The target was a DinB family protein from a Candidatus Sumerlaeia bacterium.

Target sequence: MTREDFLHYAAGVYHGTRSVLRAVPADQLDHRPRPGMMSIGQLIRHLASATASPFKYVLENPGPAPGAGPQLPPVDFYKPYDTVQEALEHLDRDEKSLRETVMAMTEEEFQTRDVRPPWMPHAMKVWHFALDMVDHQSSHRMQLFQYLRCLGLPVNTFTLYGAG

Starting minibinder sequence: MSLEDRLGLVEMIEILLSGTEDEDEIEARESAKETVKYARKDYDPEELERKINKAFDLLKKARQ

A model of the two together, with the target as the first chain:
Amino acid sequence: MTREDFLHYAAGVYHGTRSVLRAVPADQLDHRPRPGMMSIGQLIRHLASATASPFKYVLENPGPAPGAGPQLPPVDFYKPYDTVQEALEHLDRDEKSLRETVMAMTEEEFQTRDVRPPWMPHAMKVWHFALDMVDHQSSHRMQLFQYLRCLGLPVNTFTLYGAG
Amino acid sequence: MSLEDRLGLVEMIEILLSGTEDEDEIEARESAKETVKYARKDYDPEELERKINKAFDLLKKARQ
């Protein structure tokens, strides 16, 4: 997978994420489907900020601290956004940062360099890690989409992919 | 929770706040970063524990 092929794929995911974010009602950011789940405000904070910054962090850091075990943050870790517009603005900066980070690498580095995310038990190629980070965004986009469906909003597959 | 588990949570603070613009969250992130760097060398377990606790205290402050 070339850098440009990856970034073309990633742009499609960011486009769909924007479409779902725009469908979030401004007065529902405190909503959570059940106790123990993220609120919509927390979820859109995570969705807008969890692709490019962690990708760049892993590229710039030597790997997990010795003896550190993988952990999940508690649900109340995320400071929620107060508005959907905050999420949209941050997502735009996140996409720009992803492009800049990927294009700062050569094709050889992107295809052959090994990295180890702290939550993974093995090293992996940078191209594979990049795909995993965008896949993670797609998963949270689907999570948000289902929150909106559970609220009874008239969203569908065209909303999910930004095709309507 | 073991020292190792708490260090893992501190590393997650650094990662999850890597893109933040909130001043209090930046402080927590930088404390977490220093803690992880300290833990990568031969460390004093008591000093590591103090650094871990500081990072959590700063995170708690940032979530007010």

All structures and effects on binding described here were computed, and none has been tested by experiment.

## Candidate 1: position 14

Relative to the starting design, the first incumbent, p.Glu14Tyr was predicted to bind about equally well. In the binder's first helix, Glu14 had packed against and hydrogen-bonded to target Tyr57. The tyrosine instead lay against target Pro73 and Phe77, in a different binding pose. Nonpolar packing may have compensated for the lost bond, but the incumbent stood.

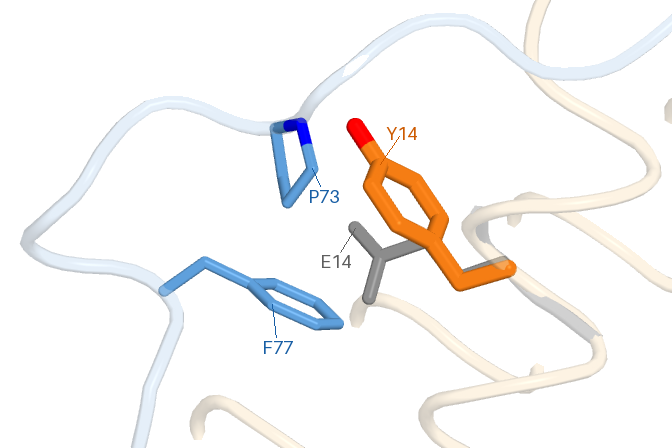
The p.Glu14Tyr site beside target Pro73 and Phe77, with the old binder superposed on the new pose; the old side chain is gray, the new one orange and target residues blue. Throughout, dashed lines are the polar contacts of just the one model drawn; the text follows the consensus of the predictions, so the two can differ.

## Candidate 2: position 7

In predicted binding, the p.Leu7Glu variant was impaired. Leu7, in the first helix, had rested on Ala65 and Ala68 of a target loop rich in proline and glycine. The variant could not be placed reliably on the target and was discarded. These alanines probably offered a carboxylate little in return for shedding its water.

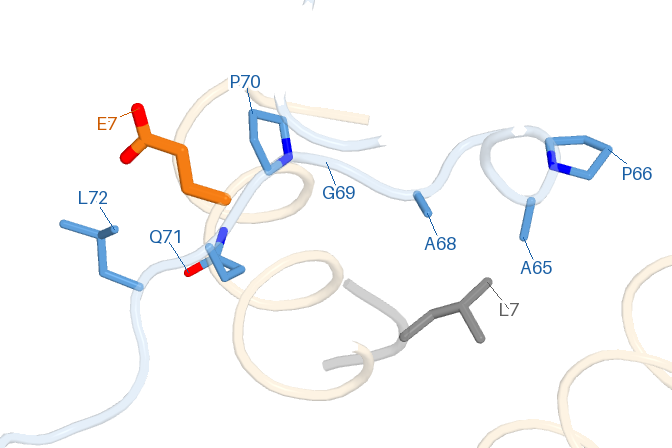
p.Leu7Glu, superposed on the earlier pose, near target Ala65 to Leu72.

## Candidate 3: position 15

The mutation p.Ile15Val was classed as affinity-neutral in the model. Valine preserved this first-helix position's packing against target Pro54, Tyr57 and Pro118 and added Trp119, while binder Leu16 lost contact with target Tyr78. The hydrophobic patch seemed to accept either branched side chain, and Ile15 was retained.

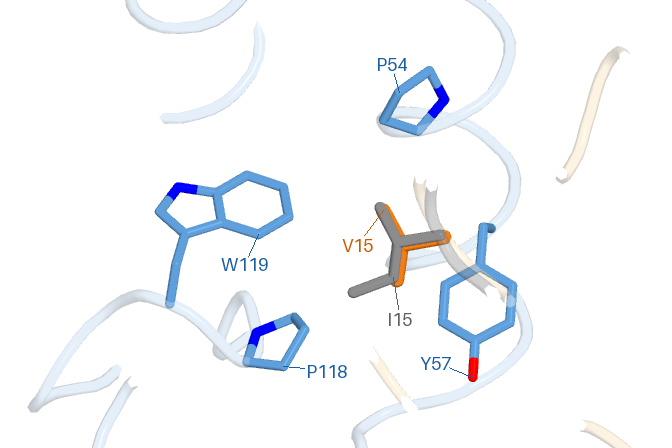
p.Ile15Val among target Pro54, Tyr57, Pro118 and Trp119.

## Candidate 4: position 40

Against the incumbent, p.Arg40Tyr was predicted to be much weaker. From the binder's second helix, Arg40 had packed on target Pro62 and Pro66 and hydrogen-bonded to the backbone of Gly63. No dependable pose emerged with tyrosine, whose rigid ring perhaps could not reproduce arginine's flexible reach to the loop backbone. Arg40 stayed.

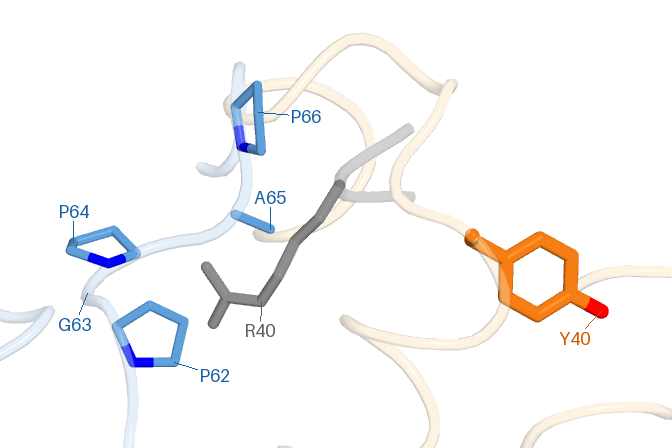
p.Arg40Tyr, superposed on the earlier pose, beside target Pro62 to Pro66.

## Candidate 5: positions 19 and 36

Modelled binding of the p.Gly19Gln+p.Val36Leu variant was impaired. Gly19, in the loop after the binder's first helix, had only grazed target Ser53 and His90, as had second-helix Val36 at target Ala65. The variant's placement was uncertain, and it was set aside. Either larger side chain might have caused crowding, but the old contacts did not explain the result.

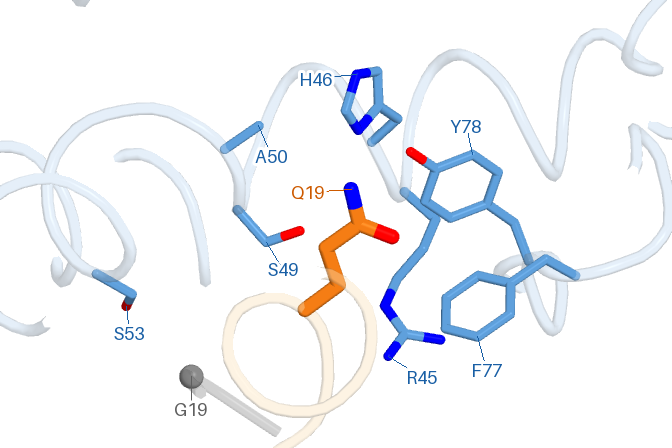
p.Gly19Gln, superposed on the earlier pose, near target Ser49, Ala50, Ser53 and Tyr78.

## Candidate 6: position 11

The prediction for p.Glu11Gln was strongly affinity-enhancing. Glu11, in the first helix, had sat close to target Tyr57, Pro118 and the proline-rich loop while scarcely engaging them. Glutamine hydrogen-bonded to target Tyr57 and the backbone of Gly63 and Ala65, and packed against Pro64, Ala65 and Pro118. Binder Met12 also gained contact with target Gln71.

Unlike a carboxylate, an amide is uncharged and can donate hydrogen bonds to backbone carbonyls, which plausibly explained the gain from so small a change in shape. This candidate became the incumbent.

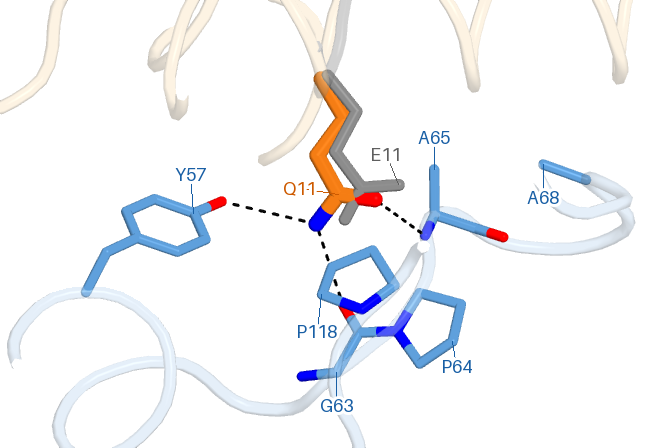
p.Glu11Gln among target Tyr57, Gly63, Pro64, Ala65, Ala68 and Pro118.

## Candidate 7: positions 4 and 14

Compared with the new incumbent, p.Glu4Gln+p.Glu14Ala was expected to bind far more weakly. In the binder's first helix, Glu4 had packed against target Gly67, and Glu14 had hydrogen-bonded to target Tyr57. Alanine could not make that bond, but without a credible pose or separate variants the decline could not be assigned to either mutation. Neither was kept.

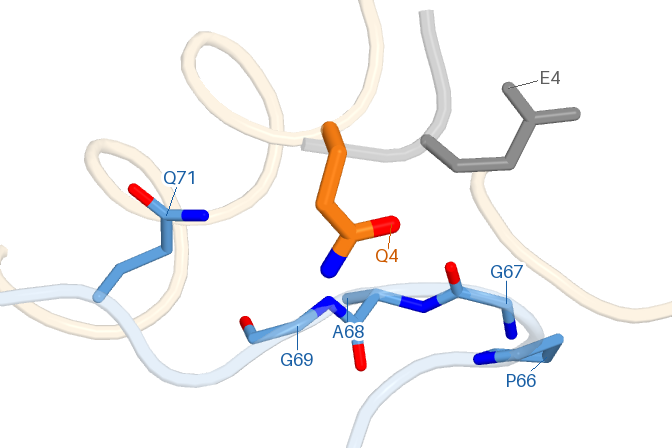
p.Glu4Gln, superposed on the earlier pose, near target Pro66, Gly67, Ala68 and Gln71.

## Candidate 8: position 13

Predicted binding improved with p.Ile13Leu. Both isomers packed against target Phe77 from the first helix. Elsewhere, binder Ser18 gained contact with target Ser53, and binder Gln11 ceased packing on target Ala65. These small changes did not clearly account for the result, although leucine's different branching or greater helix propensity may have helped. The variant became the incumbent.

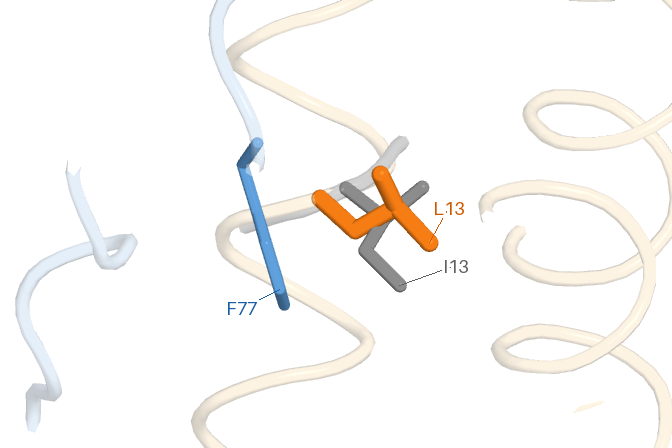
p.Ile13Leu beside target Phe77.

## Candidate 9: positions 5 and 9

The first-helix pair p.Asp5Glu+p.Leu9Gln was computed to be affinity-reducing. Glu5 packed against target Gln71, which Asp5 had only brushed, while Gln9 kept leucine's contact with that residue but not with target Phe77. Binder Met12 and Phe56 also lost contact with target Pro73 and Phe77, respectively. Reduced nonpolar packing was a possible cause, though neither mutation could be singled out. The incumbent remained.

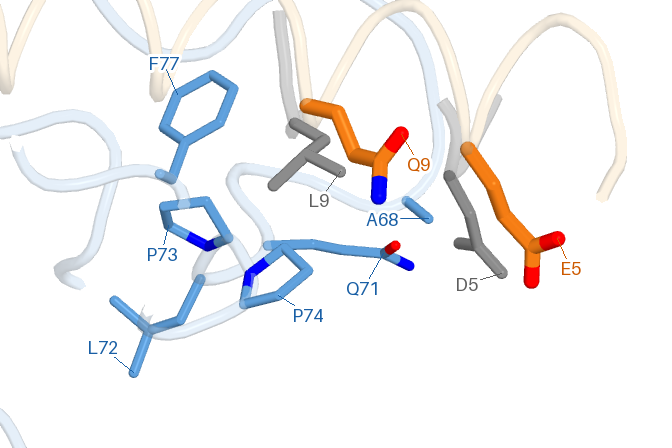
p.Asp5Glu+p.Leu9Gln near target Ala68, Gln71, Pro73 and Phe77.

## Candidate 10: positions 18 and 25

Relative to the incumbent, p.Ser18Ile+p.Glu25Trp was much weaker in the model. At the end of the binder's first helix, isoleucine exchanged serine's contact with target Ser53 for Tyr57. In the second helix, tryptophan packed on target Phe77 and Lys79 but forfeited glutamate's salt bridge to Arg45.

Binder Arg63 gained a salt bridge to target Asp76, yet binder Leu9 lost target Gln71 and Phe77, and binder Ile15 lost target Trp119. The added bulk may have unsettled the first helix. The pair was rejected.

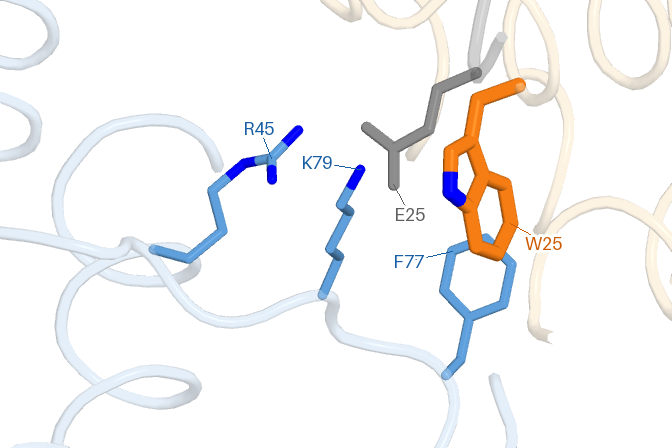
p.Glu25Trp beside target Arg45, Phe77 and Lys79.

## Candidate 11: positions 9 and 14

In modelled binding, the p.Leu9Gln+p.Glu14Gly variant was improved. Gln9 again contacted target Gln71 without Phe77, and Gly14 gave up glutamate's hydrogen bond and nearly all its contact with target Tyr57. Along the same helix, binder Gly8 formed a backbone-to-backbone hydrogen bond with target Gln71. Binder Gln11 regained target Ala65 but lost its bond to Tyr57, while binder Met12 moved from target Pro73 and Trp119 to Pro70.

Removing a side chain may have let the helix settle better against the target loop. Since p.Leu9Gln had also appeared in a less favorable pair, glycine was the likelier contributor, although this candidate did not isolate it. Both mutations were carried forward.

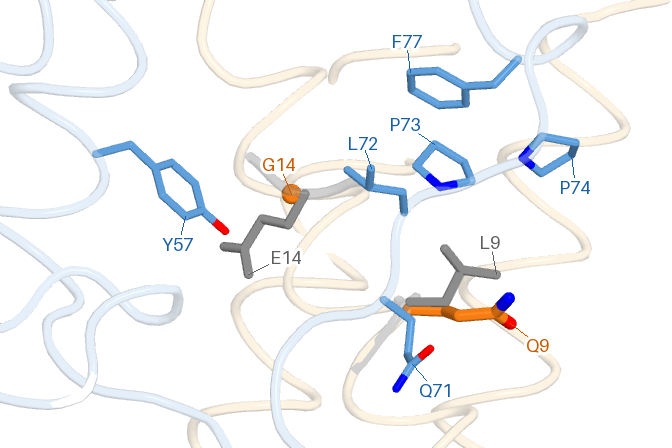
p.Leu9Gln+p.Glu14Gly with target Tyr57, Gln71, Pro73 and Phe77.

## Candidate 12: positions 8 and 17

The prediction for p.Gly8Thr+p.Leu17Arg was strongly affinity-reducing. In the incumbent's first helix, Gly8 bonded through its backbone to target Gln71, and Leu17 packed against target Phe77. The variant yielded no trustworthy pose and was dropped. Threonine could have obstructed the close backbone approach, or arginine could have brought charge into a nonpolar contact.

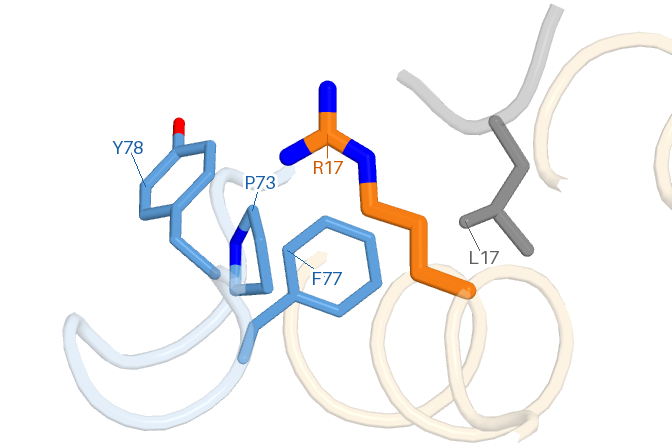
p.Leu17Arg, superposed on the earlier pose, near target Pro73, Phe77 and Tyr78.

## Candidate 13: positions 11 and 16

Against the incumbent, p.Gln11Tyr+p.Leu16Phe was predicted to be stronger. Tyr11 kept glutamine's backbone hydrogen bond to target Gly63, exchanged that to Ala65 for one to Asn61, and packed against Tyr57, Asn61 through Pro64, and Pro118. Further along the first helix, Phe16 added target Leu72 to leucine's partners, Pro73 and Phe77.

Nearby, binder Asp5 gained target Ala68, binder Leu7 moved from target Ala65 to Pro64, and binder Met12 from target Gln71 to Pro118. The backbone bond of binder Gly8 disappeared. Aromatic rings pack well against proline, and tyrosine, like glutamine, is a neutral hydrogen-bond donor, so either mutation could have contributed. Both entered the incumbent.

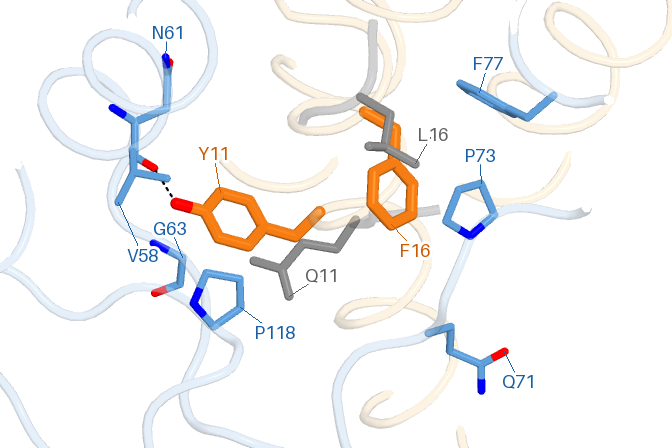
p.Gln11Tyr+p.Leu16Phe among target Asn61, Gly63, Pro73, Phe77 and Pro118.

## Candidate 14: positions 33 and 59

Computed binding of the p.Lys33Tyr+p.Leu59Met variant was severely impaired. In the second helix, Tyr33 retained lysine's contact with target Tyr57 but not Asn61. In the third, Met59 packed on target Phe77 as leucine had.

The pose shifted, and binder Asp5, Leu7 and Tyr11 lost target Ala68, Pro64 and Tyr57, respectively. New loop contacts from binder Glu4, Leu7 and Gly8 apparently did not compensate. Either mutation could have caused the movement, and neither was kept.

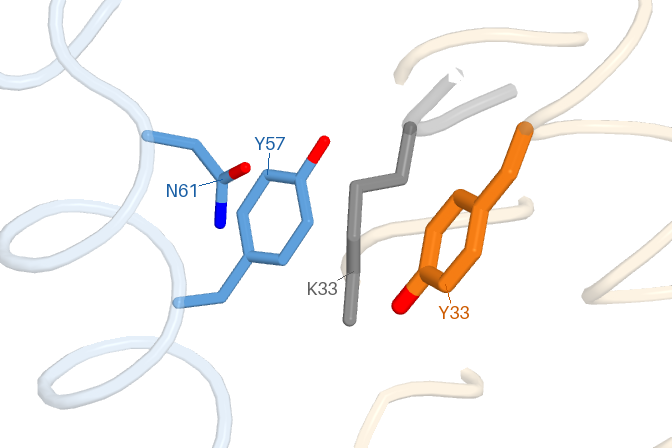
p.Lys33Tyr beside target Tyr57 and Asn61.

## Candidate 15: position 17

On its own, p.Leu17Arg was classed by the model as strongly affinity-reducing. Leu17 had packed against target Phe77, and with arginine the binder again could not be positioned with confidence. The site therefore seemed ill-suited to a long, charged side chain. This mutation might also have sufficed to explain candidate 12, leaving the effect of p.Gly8Thr unknown. Leu17 was retained.

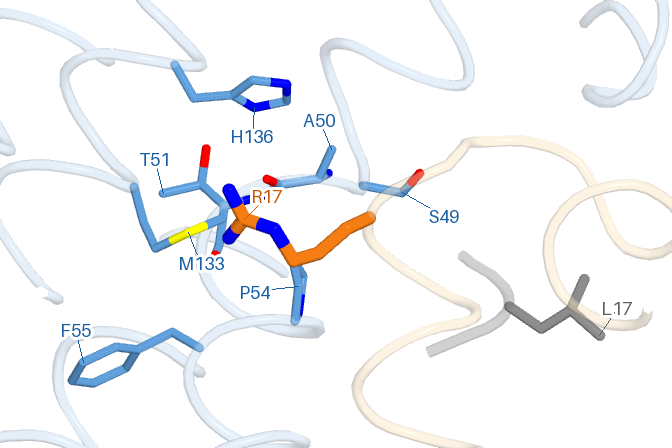
p.Leu17Arg, superposed on the earlier pose, near target Ala50, Pro54, Phe55, Met133 and His136.

## Candidate 16: positions 7 and 21

Compared with the incumbent, p.Leu7Ile+p.Glu21Trp was expected to be far weaker. Binder Leu7 had rested on target Pro64, while Glu21, in the loop between the binder's first and second helices, had packed on target His90 and formed a salt bridge with Arg93. No reliable complex was obtained. Losing that charge pair was a plausible cause, although altered branching at position 7 could not be excluded. The incumbent stood.

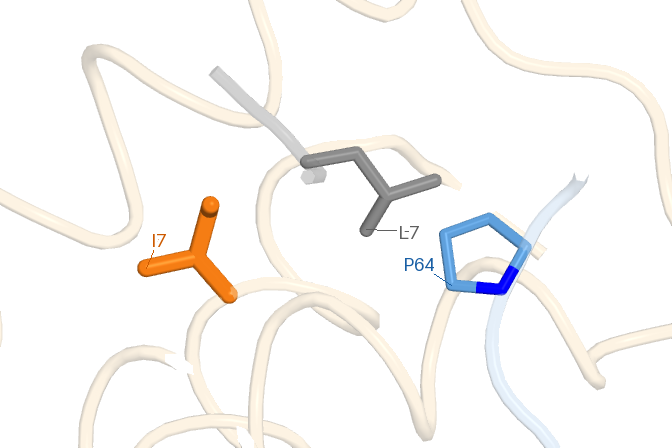
p.Leu7Ile, superposed on the earlier pose, beside target Pro64.

## Candidate 17: position 4

Predicted binding was essentially unchanged by p.Glu4Thr. Near the start of the first helix, threonine packed against target Ala68 where glutamate had contacted Gly67. Binder Asp5 lost target Ala68, and binder Tyr11 lost target Tyr57. This peripheral position appeared not to require a charge, but with no gain the mutation was not adopted.

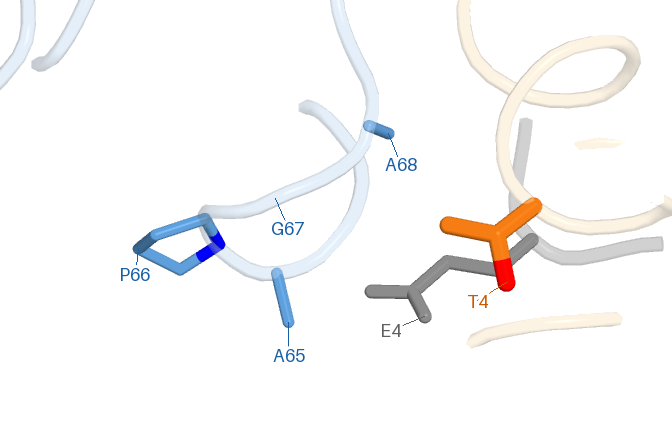
p.Glu4Thr beside target Ala65 to Ala68.

## Candidate 18: positions 16 and 18

The pair p.Phe16Leu+p.Ser18Trp was computed to be strongly affinity-reducing. Binder Phe16 had covered target Leu72, Pro73 and Phe77, and binder Ser18 had lain against target Ser53 and Tyr57. The variant lacked a convincing pose and was rejected. Because leucine had been accommodated at position 16 in earlier incumbents, crowding by tryptophan seemed the likelier cause, consistent with the isoleucine in candidate 10. Neither enlargement of Ser18 was tested alone, however.

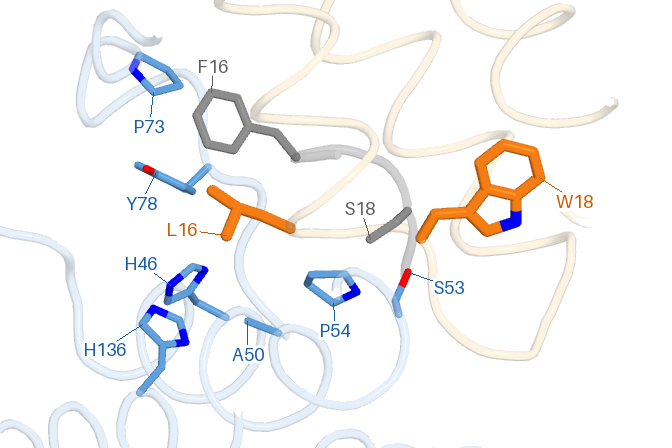
p.Phe16Leu+p.Ser18Trp, superposed on the earlier pose, near target Ser53, Pro54, Pro73 and Tyr78.

## Candidate 19: position 14

Relative to the incumbent, p.Gly14Glu was predicted to be much weaker. Glutamate recovered its packing and hydrogen bond with target Tyr57, which glycine had hardly contacted, but the pose shifted. Binder Tyr11 lost target Tyr57, binder Asp5 lost target Ala68, and binder Leu7 moved from target Pro64 to Pro66. Binder Gly8 and Gln9 gained hydrogen bonds to the backbone of target Gln71 and Leu72, respectively.

Despite these added bonds, glutamate appeared to disturb the fit around binder Tyr11. This single reversion supported glycine in the incumbent's sequence context, and Gly14 was kept.

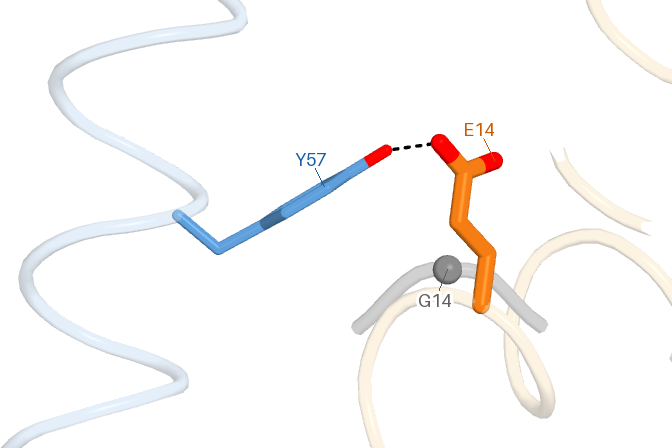
p.Gly14Glu beside target Tyr57.

## The final design and the target's preferences

The best design overall was candidate 13, which differed from the start by p.Leu9Gln+p.Glu11Tyr+p.Ile13Leu+p.Glu14Gly+p.Leu16Phe. It was predicted to bind far better than the starting design, with a confidently modelled interface.

Final minibinder sequence: MSLEDRLGQVYMLGIFLSGTEDEDEIEARESAKETVKYARKDYDPEELERKINKAFDLLKKARQ

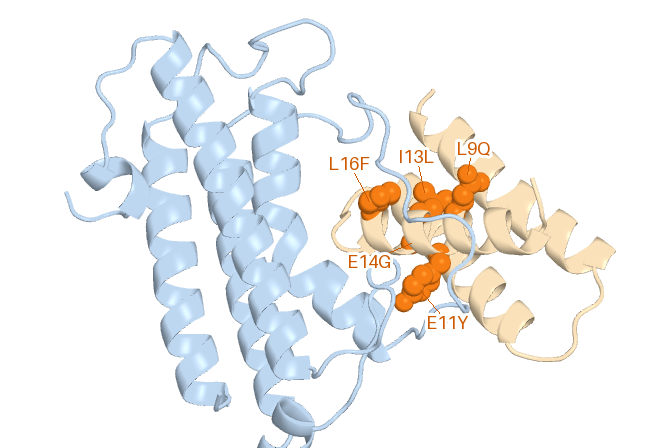
The whole final complex, with the target pale blue, the binder pale orange and the side chains that differ from the start as orange spheres.

The predictions favored an interface carried by the binder's first helix. Position 11 was best served by a neutral hydrogen-bond donor facing the backbone around target Gly63, either glutamine or, alongside Phe16, tyrosine. Binder Met12 and Ile15 supplied nonpolar packing against target Pro118 and Trp119, with valine also tolerated at 15. Binder Leu13, Phe16 and Leu17 gathered around target Phe77, and binder Leu7 rested on the proline-rich loop. Glycine was preferred to glutamate at position 14 in the final context, whereas position 4 accepted glutamate or threonine.

Beyond that helix, the predictions favored keeping binder Arg40 against the target loop backbone. Paired mutations gave more tentative support for a small residue at binder position 18, for binder Glu21 opposite target Arg93, and for binder Glu25 near target Lys79. The changes to avoid, on this computed evidence, were glutamate or arginine at the nonpolar contacts of positions 7 and 17, respectively, bulky replacements for the polar residues at the interface edge, and hydrogen bonds gained at the expense of the first helix's overall fit.